Q: The target is a nickel-type superoxide dismutase maturation protease from Actinomycetota, or possibly one domain of it. Its sequence is: MSRFGTVRVSGQSMAPTFNDGDWLLVWYSSRMQIRVGQLVVLRRPLDSRAEAASLFIKRIAGITGAFITVHGDNKDASTDSRQWGDIPREEIIGRVIGRYHRGKVSE

The starting binder is an antibody Fv, numbered sequentially along each chain: VH: EVQLVESGGGLVQPGRSLRLSCTASGFTLSLYFMSWVRQAPGKGLEWVADIFNNEWLNHTEYAESVKGRFTISRDDSKSIVYLQMNSLRTEDTALYYCTRDGVHILQYGKPGGYDPPVWGKGTTVTVSS VL: DIQMTQSPSSVSASVGDRVTITCRASQSVSFVLNWYQQKPGKAPKLLIYAASDRASGVPSRFSGSGSGTDFTLTISSLQPEDFASYFCQQTGLSPVTFGGGTKVEME

The predicted pose of the binder on its target:
Amino acid sequence: MSRFGTVRVSGQSMAPTFNDGDWLLVWYSSRMQIRVGQLVVLRRPLDSRAEAASLFIKRIAGITGAFITVHGDNKDASTDSRQWGDIPREEIIGRVIGRYHRGKVSE
Amino acid sequence: EVQLVESGGGLVQPGRSLRLSCTASGFTLSLYFMSWVRQAPGKGLEWVADIFNNEWLNHTEYAESVKGRFTISRDDSKSIVYLQMNSLRTEDTALYYCTRDGVHILQYGKPGGYDPPVWGKGTTVTVSS
Amino acid sequence: DIQMTQSPSSVSASVGDRVTITCRASQSVSFVLNWYQQKPGKAPKLLIYAASDRASGVPSRFSGSGSGTDFTLTISSLQPEDFASYFCQQTGLSPVTFGGGTKVEME
């Protein structure tokens, strides 16, 4: 029913949990149970018309009925519910299972 | 340049076997999920099989129409993906594409990027008497 | 398996026309839906990913919309190079499934 997929992290918003260039396994599901503390993939509208969107990784910080509070793990580099307020839980499209490849960060 | 090149197609009789190869270049194969997709003449696309990367236990999935007859595998050191097709039937006649799964690039605060799926040119399998 | 019902199966159109193609999933696939263009003898080319995001280099006349079960690809002003077949693909649920295709041909 659900499908595993892969994503690549770009930028610093999830540091140090996930760094630029990291590869993650994600699980896409339309019937996902969620819990506070889980890392999720969100699809958010880019403007008020909701015709363009972007995908984000955030951590669930709170669940209130049909709405969730989400935070990026790097507070100073993350725009999330601290700016957006609570968001509809329908914007969750998947859950991060884990990192399977680290980007090159040595040197 | 990223490329996928399929080979091993041909004309075979029903009940026989055939092994397709997909040679990958221009990218690190071991990072990606890979698939086979087929297209019968004049028909739509039909997913055949997926294989995950080795770090996730080489999980494979198959379309019901091929389960038990086809086996997908990969050799990341040679950058090759295989499709072993046993007990071929006339309904397996198609152009077989090797595909690299797309990867979402997740960024903070701006439109997500996408490393798109890559398709080979396909290799034709014809199963007839 | 998820059924992807694509309509129409063909459309005759002229340069400059607005063309609308729809896909309906037999159950929710969230936003993990792609649109492809395929010309005879060629592999499919990605147009839209995540239901509404244009792939790199795809002209702005192509747009995607929808979520859950109902999805639409729109070509706002058909160009000569747009006569081709179009397919939706869902990757949110296993197995991956494709729509039956829509052939856009010159009137």

Where on the target does it sit?

A: Mostly across strands, covering nonpolar residues such as Val7, Trp23, Leu55 and Ile93 alongside Arg3, Arg8 and Arg43. Every structure and binding outcome here is computed, not measured.

Q: Light-chain Gly92, in CDR-L3, shares a backbone hydrogen bond with target Arg3. How would binding shift if the binder took on G92D?

A: It is predicted to weaken sharply. No reliable pose emerges, so the contacts offer no explanation.

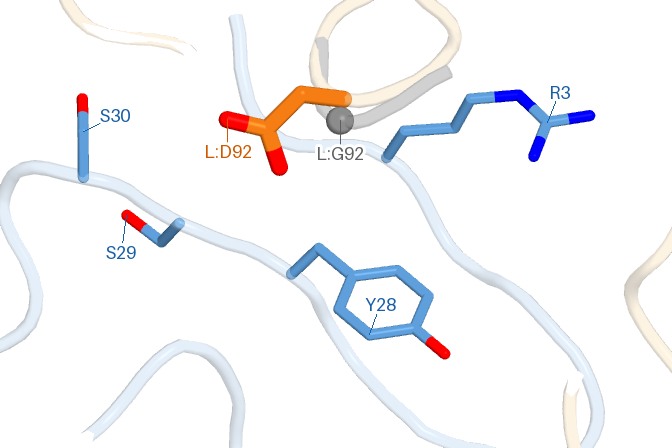
Light-chain G92D overlaid on the earlier pose, with the old side chain gray, the new one orange, and target Arg3, Tyr28, Ser29 and Ser30 blue. Dashes in these pictures mark polar contacts in a single prediction; the text goes by what most predictions agree on, which may be fewer bonds.

Q: Heavy-chain Leu106, in CDR-H3, nestles against target Val7, Val41, Leu55 and Ile57, with backbone hydrogen bonds to Arg8 and Ser10. Is the L106E variant expected to bind less well than the incumbent, the best design so far?

A: Yes, far weaker binding is predicted, with no dependable pose. A carboxylate probably pays heavily for leaving water to enter this nonpolar patch.

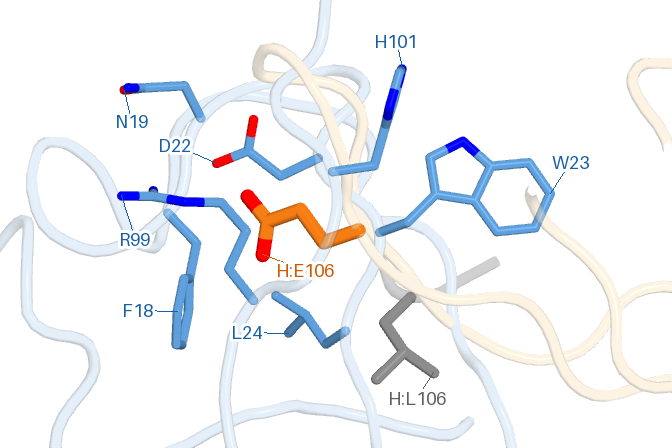
Heavy-chain L106E overlaid on the earlier pose, with target Phe18, Trp23 and Arg99.

Q: Heavy-chain Pro111, also in CDR-H3, rests on target Leu46. Is the P111L variant a better binder than the incumbent?

A: No, it is predicted to be much poorer, and its placement becomes uncertain. Leucine is nonpolar too, so proline may matter for restraining the loop.

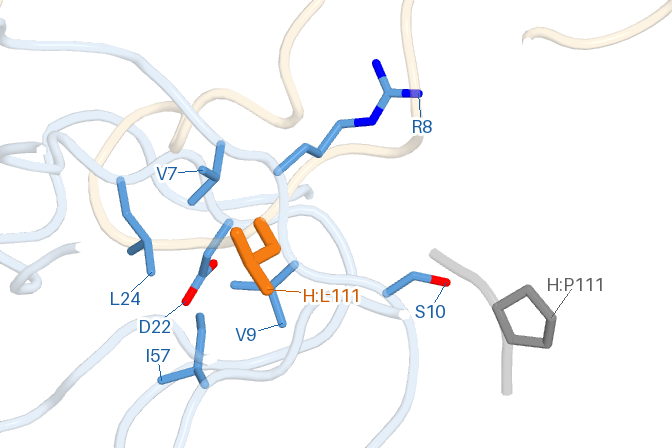
Heavy-chain P111L overlaid on the earlier pose, with target Val7, Arg8 and Ile57.

Q: Characterise the effect of heavy-chain L106K, which replaces the leucine touching target Val7, Val41, Leu55 and Ile57.

A: Unfavourable: predicted binding suffers greatly, and no clear pose remains. The patch seems to accept positive charge no more readily than negative.

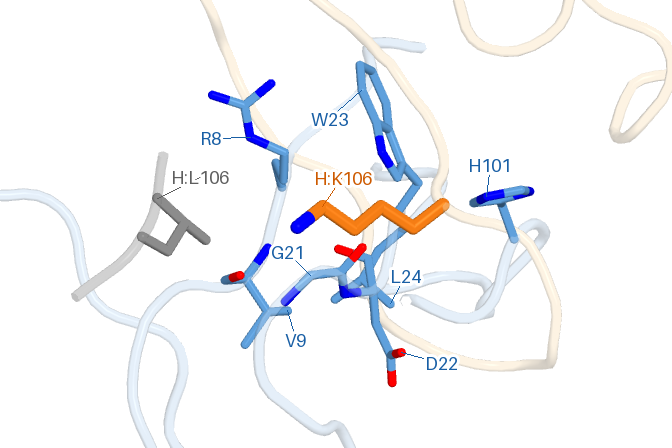
Heavy-chain L106K overlaid on the earlier pose, with target Arg8, Asp22 and Trp23.

Q: If heavy-chain L106G, removing that side chain from the patch altogether, were the only difference from the incumbent, would binding remain the same?

A: No, it is expected to fall steeply, with the pose unresolved. Glycine probably leaves the patch unfilled and loosens the loop.

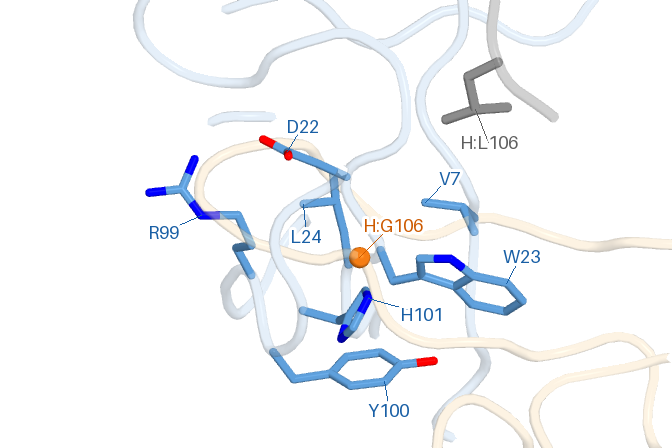
Heavy-chain L106G overlaid on the earlier pose, with target Val7, Trp23 and Tyr100.

Q: How would binding shift with heavy-chain L106A, which trims the same leucine to a methyl group?

A: It is predicted to weaken greatly, again without a trustworthy pose. Alanine adds neither charge nor glycine's flexibility, so these substitutions together suggest a need for nonpolar bulk.

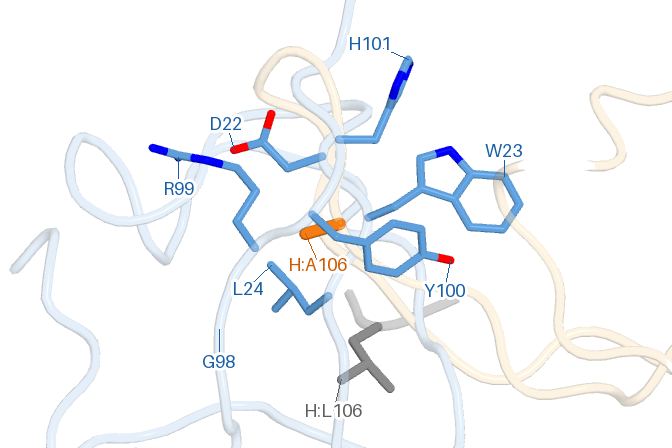
Heavy-chain L106A overlaid on the earlier pose, with target Trp23, Arg99 and Tyr100.

Q: Neighbouring heavy-chain Gln107 touches and hydrogen-bonds to target Ser10. Is the Q107D variant expected to bind less well than the incumbent?

A: No, better binding is predicted, and this variant becomes the incumbent. Asp107 still touches Ser10 without that hydrogen bond, while light-chain Ser94 gains a backbone hydrogen bond with target Ser2. A short acidic side chain may suit this arginine-rich site, though it forms no salt bridge.

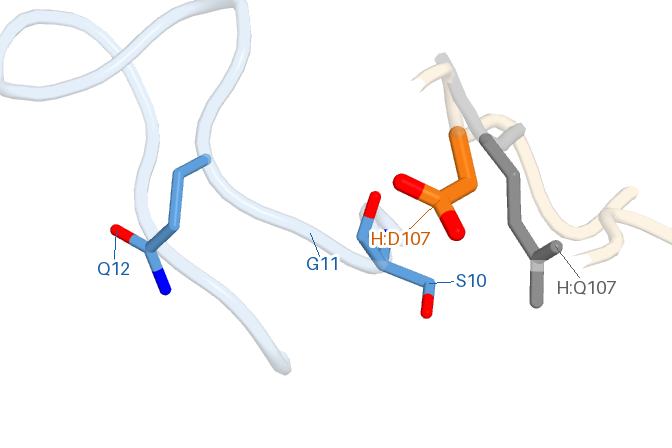
Heavy-chain Q107D with target Ser10, Gly11 and Gln12.

Q: Heavy-chain Val103, in CDR-H3, lies against target Val7, Arg8 and Trp23. Is the V103W variant a better binder than the incumbent?

A: No, it is predicted to be far poorer and cannot be placed reliably. Tryptophan is probably too large for the space valine occupies.

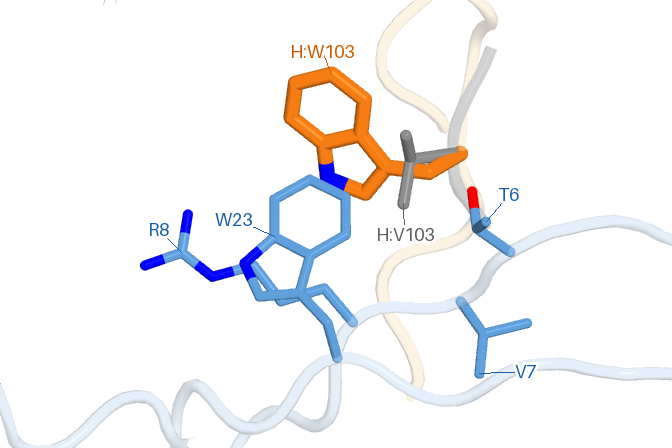
Heavy-chain V103W with target Thr6, Val7, Arg8 and Trp23.

Q: In the incumbent, light-chain Gly92 only grazes target Ser2, Arg3 and Tyr28. Characterise the effect of G92Y.

A: Favourable: predicted binding improves, and the edit joins Q107D in the incumbent. Tyr92 settles against target Tyr28 and Ile93. Heavy-chain Asp107 gains a backbone hydrogen bond with target Leu55 and light-chain Ile2 meets target Met1, although heavy-chain Asp50 loses its salt bridge to target Arg3. The ring probably covers nonpolar surface that glycine leaves open and aspartate suits poorly.

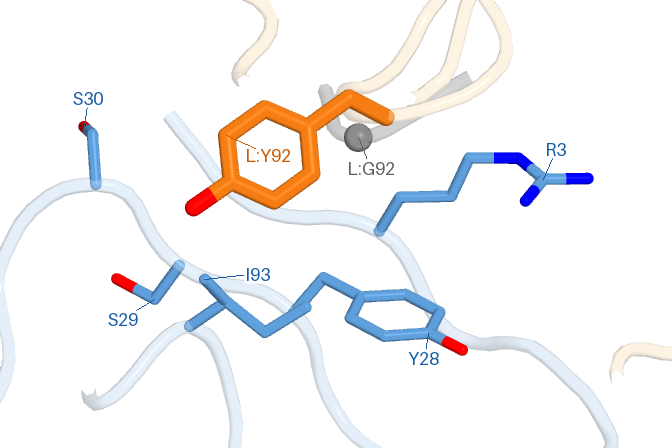
Light-chain G92Y with target Arg3, Tyr28 and Ile93.

Q: Heavy-chain Tyr108, in CDR-H3, now lacks any consistent target contact. If Y108L were the only difference, would binding remain the same?

A: Yes, it is predicted to stay about the same, so the incumbent keeps tyrosine. Leucine merely brushes target Ser10, Ser54 and Leu55, probably too lightly to matter.

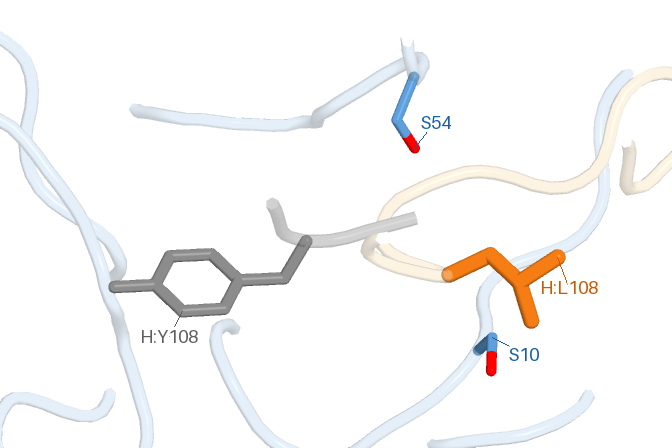
Heavy-chain Y108L with target Ser10 and Ser54, the old binder overlaid on the new pose.

Q: Heavy-chain Asp107 has that backbone hydrogen bond with target Leu55. How would binding shift with D107S?

A: It is predicted to weaken sharply. Serine keeps the bond, so the contacts do not explain the drop. Aspartate's charge may contribute, which would also fit its advantage over glutamine.

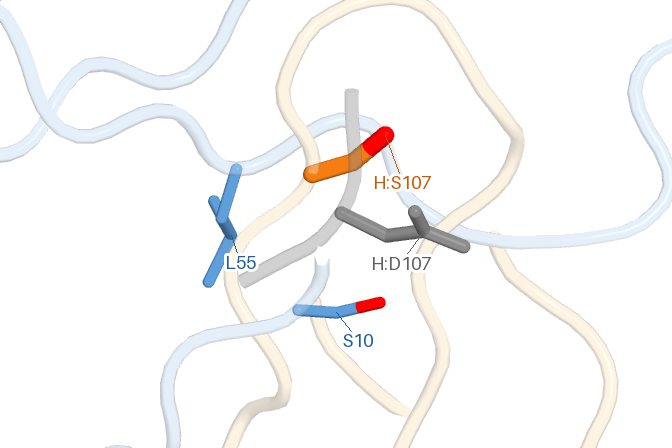
Heavy-chain D107S with target Ser10 and Leu55.

Q: Heavy-chain Tyr32, in CDR-H1, leans on target Trp23. Is the Y32I variant expected to bind less well than the incumbent?

A: Yes, weaker binding is predicted. Isoleucine still touches Trp23, but nearby heavy-chain contacts rearrange. Phe33 loses target Leu25, Phe52 trades target Phe4 for Thr6 and Tyr100, and Leu31 gains packing against target Tyr100 as Glu55 loses it. The aromatic ring may help position these loops.

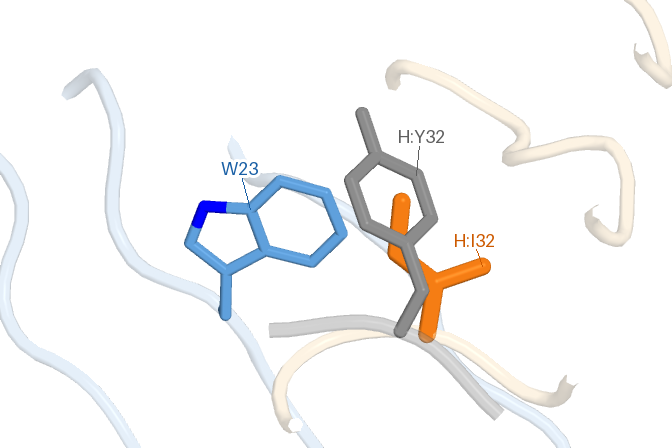
Heavy-chain Y32I with target Trp23.

Q: Heavy-chain Tyr108 still has no regular partner on the target. Is the Y108R variant a better binder than the incumbent?

A: Yes, it is predicted to be better, and the edit is carried forward. Arg108 lies against target Ser10. Heavy-chain Lys110 gains a backbone hydrogen bond with target Glu51, and light-chain Asp53 a hydrogen bond to target Ser54. A long, polar side chain may seat this loop better than tyrosine or leucine does.

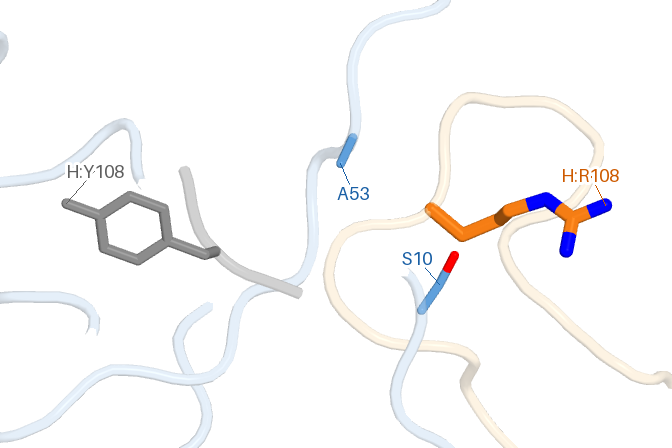
Heavy-chain Y108R with target Ser10 and Ala53, the old binder overlaid on the new pose.

Q: Heavy-chain Asp107 now touches target Phe56 and hydrogen-bonds to Ser13 and the backbones of Leu55 and Ile57. Characterise the effect of D107K.

A: Unfavourable: predicted binding suffers greatly, leaving no credible pose. Lysine reverses the charge and its side chain cannot accept hydrogen bonds, which probably undoes this network.

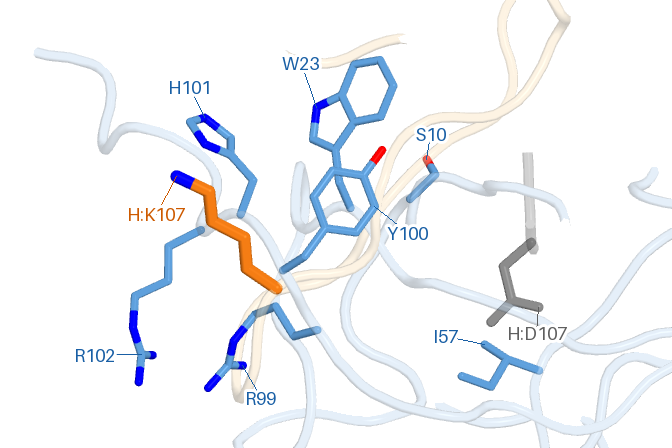
Heavy-chain D107K overlaid on the earlier pose, with target Ser10, Trp23 and Ile57.

Q: Light-chain Leu93, in CDR-L3, contacts target Met1, Ser2 and Ser29. If L93E were the only difference, would binding remain the same?

A: No, it is expected to decrease, so leucine stays. Glu93 retains only Met1. Light-chain Tyr92 gains contact with target Ser30, but light-chain Ile2 loses target Met1, and hydrogen bonds disappear from light-chain Thr91 to target Arg3 and from heavy-chain Lys110 to target Glu51. Leucine's nonpolar surface probably holds the start of the target chain better.

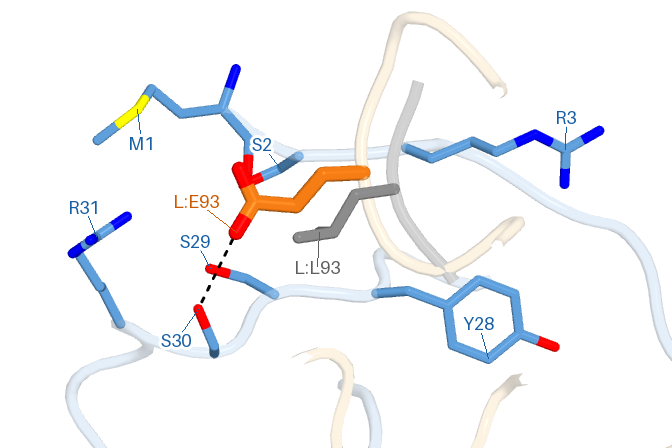
Light-chain L93E with target Met1, Ser2, Ser29 and Ser30.

Q: Which design comes out best overall?

A: The one carrying heavy-chain Q107D and Y108R with light-chain G92Y, predicted to bind far better than the starting design: VH: EVQLVESGGGLVQPGRSLRLSCTASGFTLSLYFMSWVRQAPGKGLEWVADIFNNEWLNHTEYAESVKGRFTISRDDSKSIVYLQMNSLRTEDTALYYCTRDGVHILDRGKPGGYDPPVWGKGTTVTVSS VL: DIQMTQSPSSVSASVGDRVTITCRASQSVSFVLNWYQQKPGKAPKLLIYAASDRASGVPSRFSGSGSGTDFTLTISSLQPEDFASYFCQQTYLSPVTFGGGTKVEME

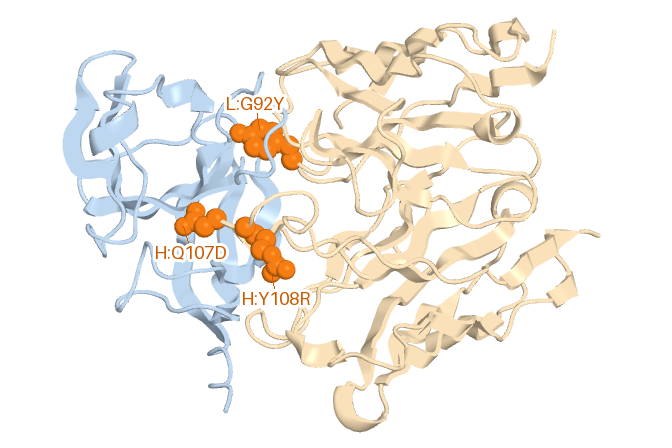
The final complex, with the target pale blue, the binder pale orange and side chains that differ from the start as orange spheres.

Q: What does this target want from a binder?

A: The predictions favour a CDR-H3 that pairs its backbone with target Arg8, Ser10 and Leu55 while setting leucine at heavy-chain 106 into the nonpolar patch. Elsewhere in the heavy chain they favour compact valine at 103, aspartate at 107, arginine over tyrosine or leucine at 108, proline at 111, and tyrosine at 32 beside target Trp23. In the light chain they favour an aromatic ring at 92 against target Tyr28 and Ile93, and nonpolar leucine at 93. Salt bridges from heavy-chain Asp101 and Asp115 and light-chain Asp53 reach target Arg3, Arg8 and Arg43 respectively, though no variant tests them.

The predictions argue against acidic residues at light-chain 92 or 93. In the heavy chain, they argue against charging or shrinking 106, crowding 103, giving up the carboxylate at 107, or replacing the rings at 32 and 111 with branched side chains.